The chemical problem at this site is how to cover a largely hydrophobic surface, built from helix and strand side chains, while accommodating the charged and polar groups among them. The target is a peptidase C14 caspase domain-containing protein from Cyanophyceae, possibly a single domain of it, and the binder is a nanobody.

Target sequence: MNNFWAICIGIEEYLHYQPLRGAENRAQALYRYFFAESNLPSDQLLLLTDTSPSPGKRSTYPNHNNILEWINDIPVNIEYCWFFFQGYGINYQGEDYLLPIDSNINTVTQTGIKVRSLFEKLQTRSKNLLVILDLQNPLKDGKLGQVTLKIAQKKGISLIFFLSFPFLSKH

Starting nanobody: EVQLVESGGGLVQAGESLRLSCAASGSTSSIDAMGWYRQPPGKQREGVAAILAFGLKFYAESVKGRFAISKANAKNTVYLQMNSLRPEDTAVYYCKVWQRLNDYWGQGTQVTVSS

Folding the sequences together gives this model.
Amino acid sequence: MNNFWAICIGIEEYLHYQPLRGAENRAQALYRYFFAESNLPSDQLLLLTDTSPSPGKRSTYPNHNNILEWINDIPVNIEYCWFFFQGYGINYQGEDYLLPIDSNINTVTQTGIKVRSLFEKLQTRSKNLLVILDLQNPLKDGKLGQVTLKIAQKKGISLIFFLSFPFLSKH
Amino acid sequence: EVQLVESGGGLVQAGESLRLSCAASGSTSSIDAMGWYRQPPGKQREGVAAILAFGLKFYAESVKGRFAISKANAKNTVYLQMNSLRPEDTAVYYCKVWQRLNDYWGQGTQVTVSS
């Protein structure tokens, strides 16, 4: 079996935050490019969006538990892992968190995914790790991203990181 | 090892356009992505745009609709077309190449947008 895994997560219709326009479509676009270009088996190319299909009986709904369960199922010692997340992120008490669809800002340590822990877990799986984070910060406080960039640099993780704020105006 | 050569920066007035180029040379096989970061005066370096090896593009929200990233695979060159420039786009722009676990940076090119 080829040792390439890709996880594409795009969350648009959050339970507790304003919707993020286009996030689901971008994750689907990444998934379609991988599907067309890589011939990966369906269990090595994962799509988790508001409306993604659930292969077999295992959910791809992008809530906290499902995202972590899928990450935990990545085998050790794979050659390549590409991890894509498009959604909200926040900094809380000096750590950056990715927000699953069911995240609540008041319980972020329980409902969010700590970037430090995510990077550590993905690194135990793969020699070559590319992480793409396209985050919006609902707090608008300027803290999100600094810890993530520092961790990626120290750990030698290839990171494509984009940060924006929910807008008050058009494009 | 990969070497990056940037060009195209300069001084322009608000509303004008610039096109940045970055050519990669050396051991350029297995490049996963190419892109641009910028560092505004007194601020941290931030991502602007990236293009994956198979063509998918990403943009920072602040530049969507105004900037366009593209590449010429035969030349291992990435371009950033910057339209409708604003004073807040003033920064040193850096080319970046993601090659497996090795990240390479260009020297930076200054873009200054006057009001």

All structures and binding effects described here come from computer modelling and are not measurements. Residues are numbered sequentially along each chain, without an antibody numbering scheme. Each candidate is built from and compared with the parent sequence, meaning the best design so far.

The first candidate combines Phe58→Leu in CDR2 with Asp103→Tyr in CDR3, and the modelled interaction gets weaker. In the parent sequence, Phe58 lies against target Arg26, Ile132 and Phe162, while Asp103 hydrogen-bonds to target Ser158. The candidate has no reliable pose, so the cost could come from losing the ring, the carboxylate or both.

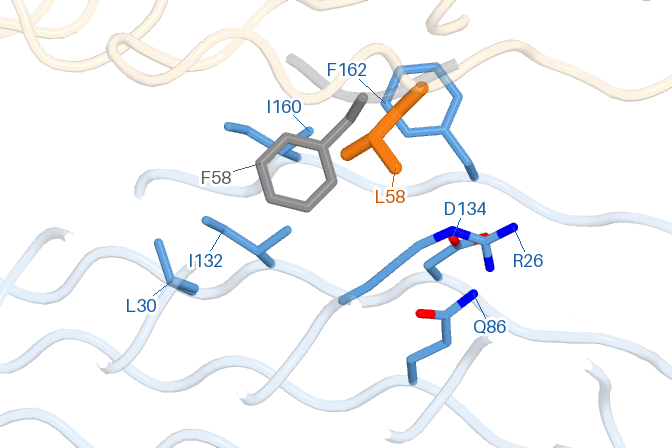
Phe58→Leu, with the old side chain in gray, the new one in orange and target residues, including Arg26, Ile132 and Phe162, in blue. Here and below, any dashes link polar atoms that lie close in one sampled model; the text follows the consensus of the predictions, so the two can differ.

Ala33→Arg in CDR1 with Ala50→Val in CDR2 is predicted to be severely damaging. Binder Ala33 only grazes target Ile160, whereas Ala50 rests its methyl group on target Phe162. Both mutations add bulk, and arginine brings charge near hydrophobic residues. Crowding is plausible, but no dependable structure emerges to confirm it.

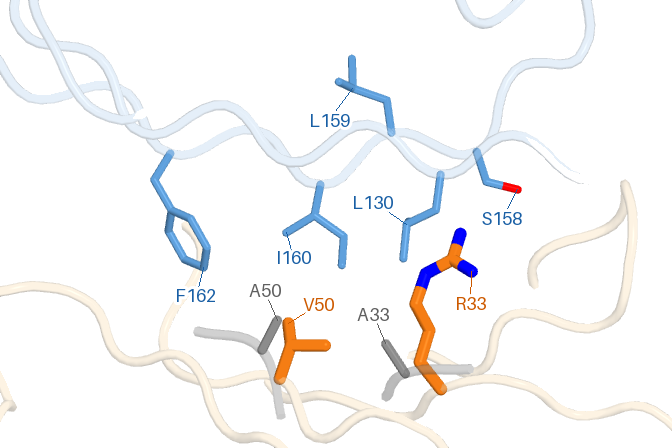
Ala33→Arg and Ala50→Val, with target Leu130, Ile160 and Phe162.

For Asp32→Asn in CDR1 with Leu101→Asp in CDR3, the predicted effect is positive. Asn32 settles against target Trp82 and Leu130, which the aspartate only brushed. Leu101 skimmed target residues around Asn128 and Ser158, and Asp101 keeps just a faint contact with Asn128. Elsewhere, binder Leu56 loses its packing with target Tyr33, and binder Trp98 with target Ser158. A neutral amide may suit the hydrophobic patch, or removing a poorly buried leucine may help, but the two effects cannot be separated. Both mutations enter the parent sequence.

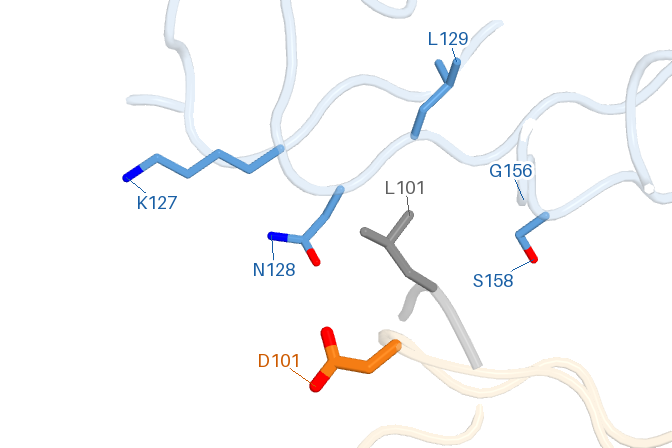
Leu101→Asp, with target Lys127, Asn128, Leu129, Gly156 and Ser158.

With Ala50→Ile alone, the modelled interaction gets much weaker. The alanine sat against target Phe162, and the isoleucine candidate cannot be placed with confidence. The likely reading is that this spot has room for a methyl group but not a larger, branched side chain.

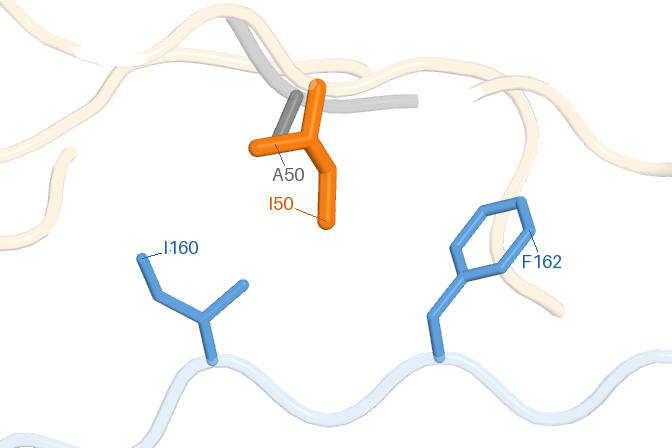
Ala50→Ile, with target Ile160 and Phe162.

Pairing Ala50→Ile with Phe54→Leu, also in CDR2, has a strongly negative predicted effect. Binder Phe54 normally lies on Leu30 and Tyr33 of the target helix, and the new contacts are uncertain. Since Ile50 is very costly by itself, this says little about leucine at position 54.

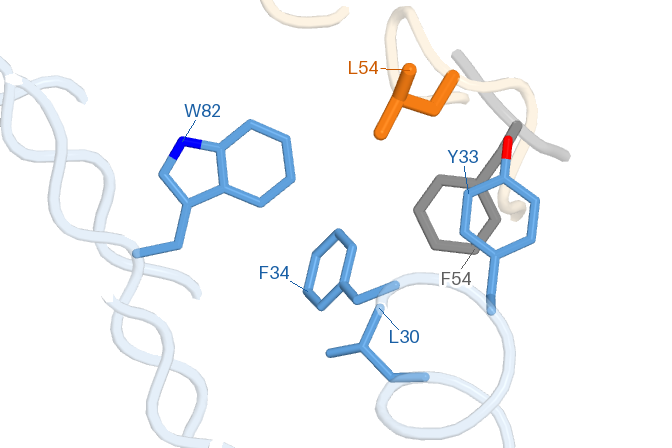
Phe54→Leu, with target Leu30, Tyr33, Phe34 and Trp82.

Tyr59→Val in CDR2 is predicted to be tolerated, with essentially no change. A glancing contact with target Phe162 gives way to an equally faint one with target Arg26, suggesting that the ring contributes little. The parent sequence keeps tyrosine.

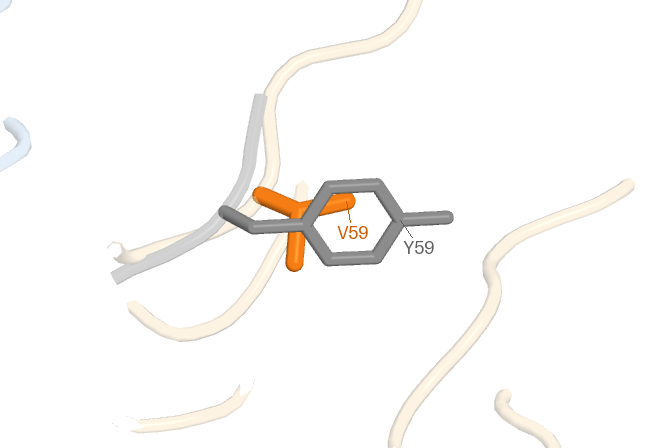
Tyr59→Val, with no target residue close enough to be drawn.

Asn32→Ser weakens the modelled interaction. Where asparagine pressed against target Trp82 and Leu130, serine only just reaches Leu130, and binder Arg100 also loses its packing with target Tyr80. New contacts do not compensate: binder Leu52 meets target Trp82, binder Trp98 meets target Ser158, and the backbone of binder Phe54 hydrogen-bonds to target Tyr33. Serine is probably too short to cover the patch, and Asn32 stays.

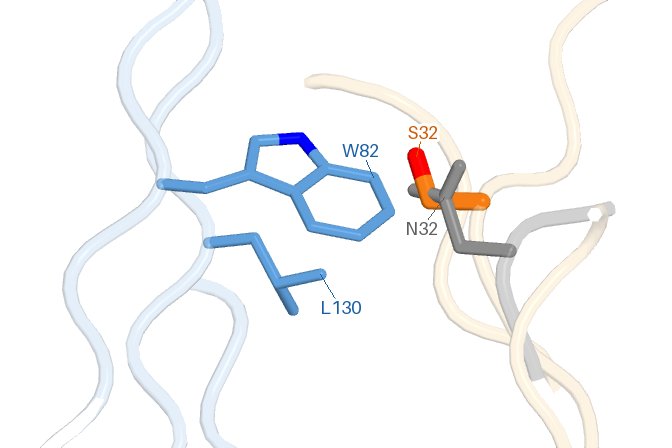
Asn32→Ser, with target Trp82 and Leu130.

Tyr59→Trp leaves the modelled interaction about the same and is not carried forward. The indole skims target Phe162 much as tyrosine did. With both smaller and larger replacements tolerated, binder position 59 appears peripheral.

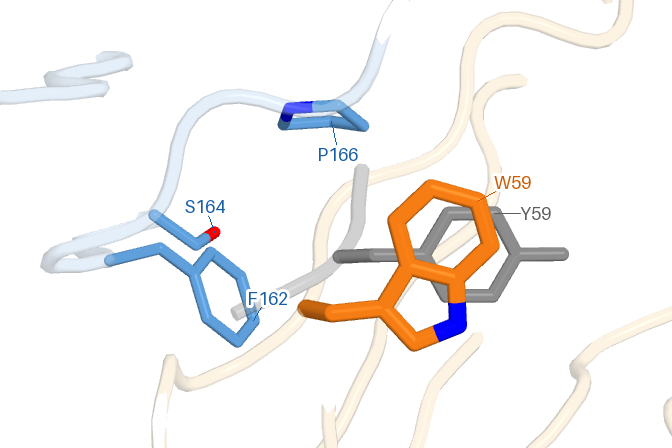
Tyr59→Trp, with target Phe162, Ser164 and Pro166.

Ala50→Ile together with Leu52→Asn in CDR2 is predicted to be highly damaging. Binder Leu52 makes an aliphatic contact with target Ile132, for which an amide seems a poor substitute. However, there is no trustworthy pose, and Ile50 could account for the loss on its own.

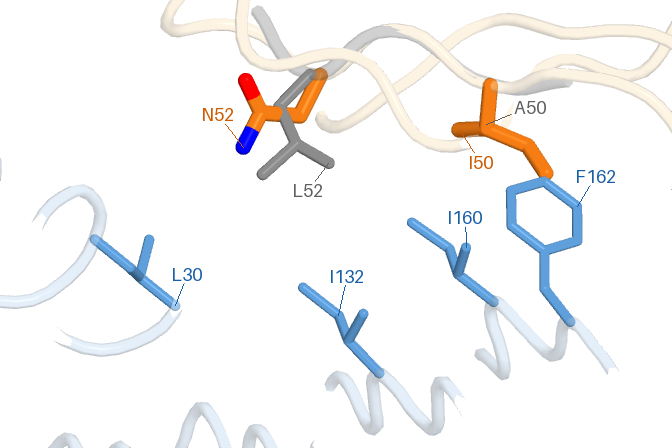
Leu52→Asn and Ala50→Ile laid onto the parent pose, with target Leu30, Ile132, Ile160 and Phe162.

The candidate carrying Leu52→Phe and Phe58→Trp has a far weaker modelled interaction. In the parent sequence, Leu52 meets target Ile132, and Phe58 nestles among target Arg26, Phe84, Ile132, Asp134 and Phe162. Enlarging both may overfill this region, although the binding geometry is unresolved and neither mutation can be singled out here.

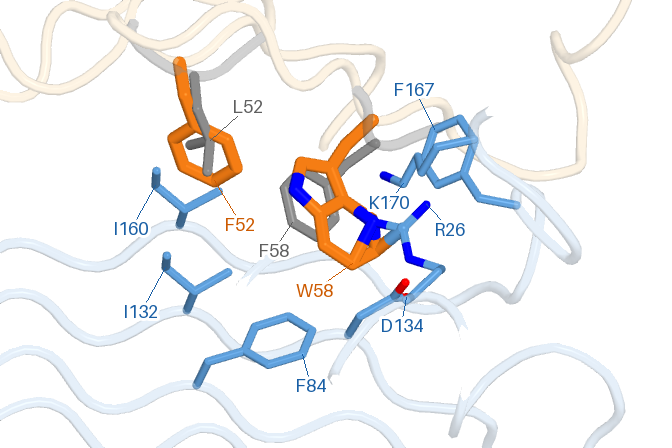
Phe58→Trp and Leu52→Phe, with target Arg26, Phe84, Ile132, Asp134 and Ile160.

With Phe54→Met, the modelled interaction gets much stronger. Methionine keeps the contacts with target Leu30 and Tyr33 and adds Ala29 on the same helix, while binder Leu56 gains packing against target Phe84. A flexible, unbranched thioether probably follows the helix surface better than a rigid ring and may let the neighbouring leucine settle. Met54 joins Asn32 and Asp101 in the parent sequence.

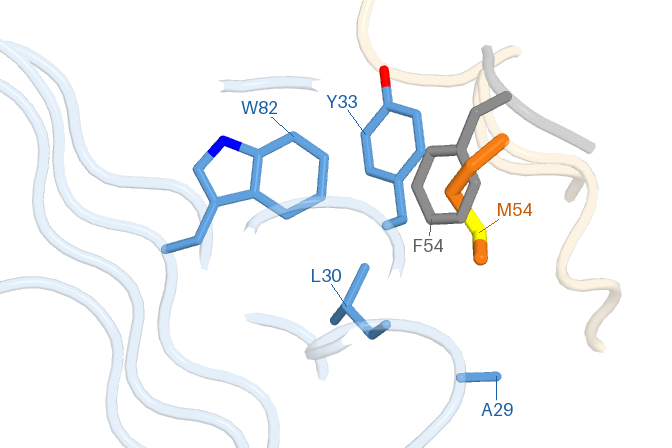
Phe54→Met, with target Ala29, Leu30, Tyr33 and Trp82.

The predicted effect of Asp103→Tyr, now on its own, is strongly negative. The hydrogen bond to target Ser158 disappears, leaving tyrosine with only a marginal contact to target Gln153. Binder Leu56 also loses its packing with target Arg26 and Phe84. The short carboxylate may therefore help position the nanobody well beyond CDR3.

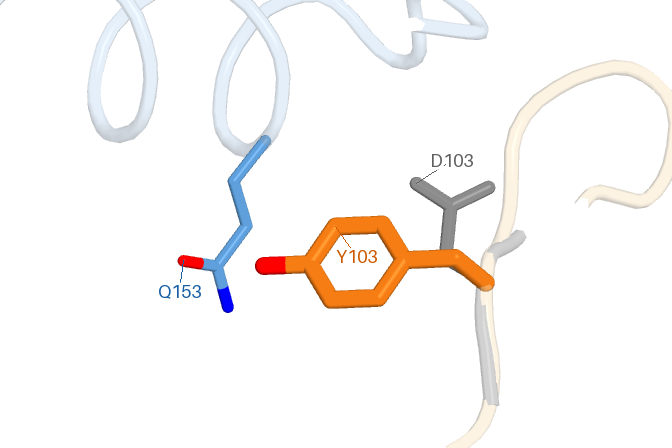
Asp103→Tyr, with the parent binder laid onto the new pose and target Gln153 drawn.

Ala50→Met with Leu56→Asp, both in CDR2, greatly weakens the modelled interaction. Methionine adds bulk beside target Phe162, and aspartate replaces a leucine that lay against target Arg26 and Phe84. A salt bridge to that arginine is conceivable, but no credible pose supports one. Crowding, lost hydrophobic contact or both may be responsible.

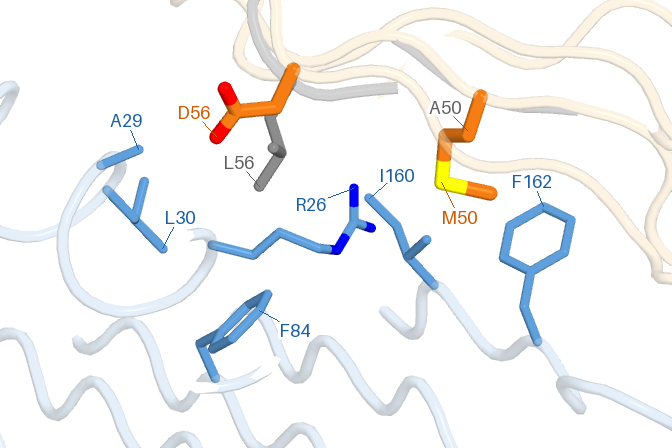
Leu56→Asp and Ala50→Met laid onto the parent pose, with target Arg26, Leu30, Phe84 and Phe162.

Asn32→Asp combined with Arg100→Tyr in CDR3 is predicted to be very damaging. Asp32 retains the contact with target Trp82, adds target Leu130 and hydrogen-bonds to target Tyr80. Tyr100 lies against Tyr80 as arginine did, reaches target Asn128 and hydrogen-bonds to target Glu79. These richer contacts do not explain the result. One possibility is electrostatic, since the pair adds a negative charge near hydrophobic residues and removes a positive one.

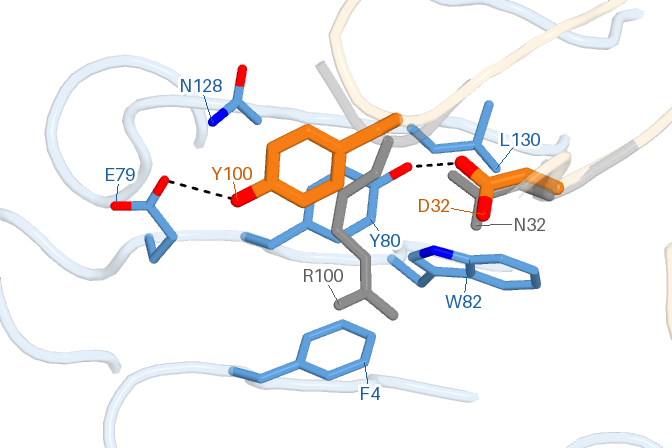
Arg100→Tyr and Asn32→Asp, with target Glu79, Tyr80, Trp82, Asn128 and Leu130.

After Leu52→Trp, the modelled interaction is much weaker. Leucine fitted against target Ile132, whereas the tryptophan candidate finds no well-defined placement. Together with the earlier candidate containing Phe52, this suggests too little room for an aromatic ring.

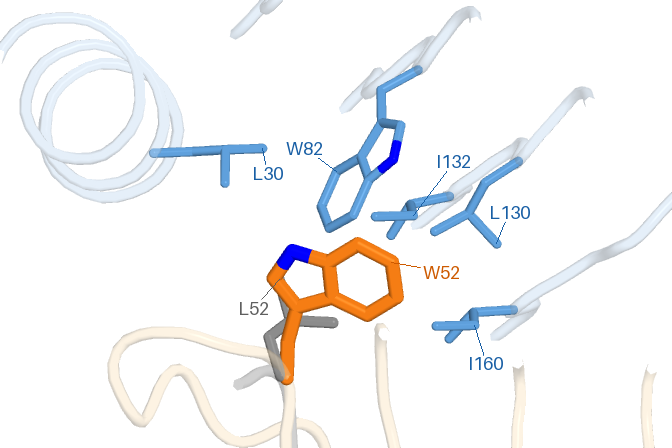
Leu52→Trp laid onto the parent pose, with target Leu30, Trp82, Leu130, Ile132 and Ile160.

Trp98→Phe in CDR3 has a large negative predicted effect. Phenylalanine still covers target Ile160, but the hydrogen bond to the backbone of target Leu159 is gone. Binder Leu56 loses its packing with target Phe84, and a new contact between binder Glu61 and target Ser164 does not make up the difference. The indole NH, which phenylalanine lacks, probably matters alongside the aromatic surface.

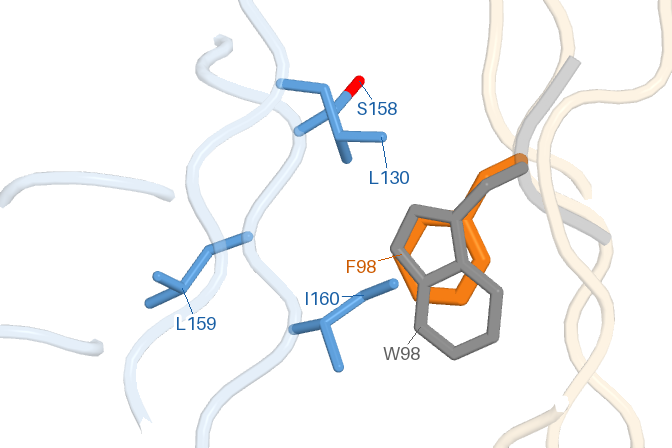
Trp98→Phe, with target Leu130, Ser158, Leu159 and Ile160.

The best design overall carries Asp32→Asn, Phe54→Met and Leu101→Asp. Its interface is confidently predicted, and its modelled interaction is much stronger than that of the starting nanobody.

Final sequence: EVQLVESGGGLVQAGESLRLSCAASGSTSSINAMGWYRQPPGKQREGVAAILAMGLKFYAESVKGRFAISKANAKNTVYLQMNSLRPEDTAVYYCKVWQRDNDYWGQGTQVTVSS

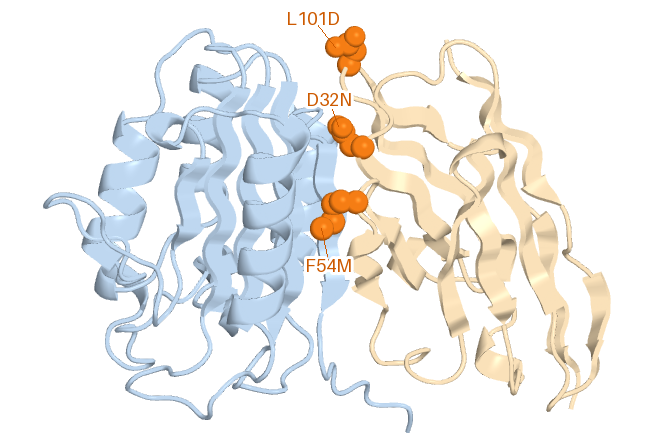
The whole final complex, with the target in pale blue, the binder in pale orange and side chains that differ from the start as orange spheres.

Against this target, the predictions favor a closely fitted hydrophobic CDR2: small Ala50 on target Phe162, aliphatic Leu52 on target Ile132, and flexible Met54 along target Ala29, Leu30 and Tyr33. Binder Leu56 and Phe58 extend the packing to target Arg26 and Phe84, though neither is tested alone. The backbone of binder Lys57 hydrogen-bonds to that arginine, and framework Glu61 to the backbone of target Phe165.

In the other loops, the predictions favor specific polar partners: Trp98 bonding to the backbone of target Leu159, Asp103 bonding to target Ser158, and a neutral Asn32 against target Trp82. Binder Arg100 rests on target Tyr80 and Asp101 hydrogen-bonds to it, with their individual contributions unresolved. Binder position 59 appears permissive. The changes to avoid are extra bulk at positions 50 and 52, shortening position 32 to serine, and giving up the hydrogen bonds at 98 and 103.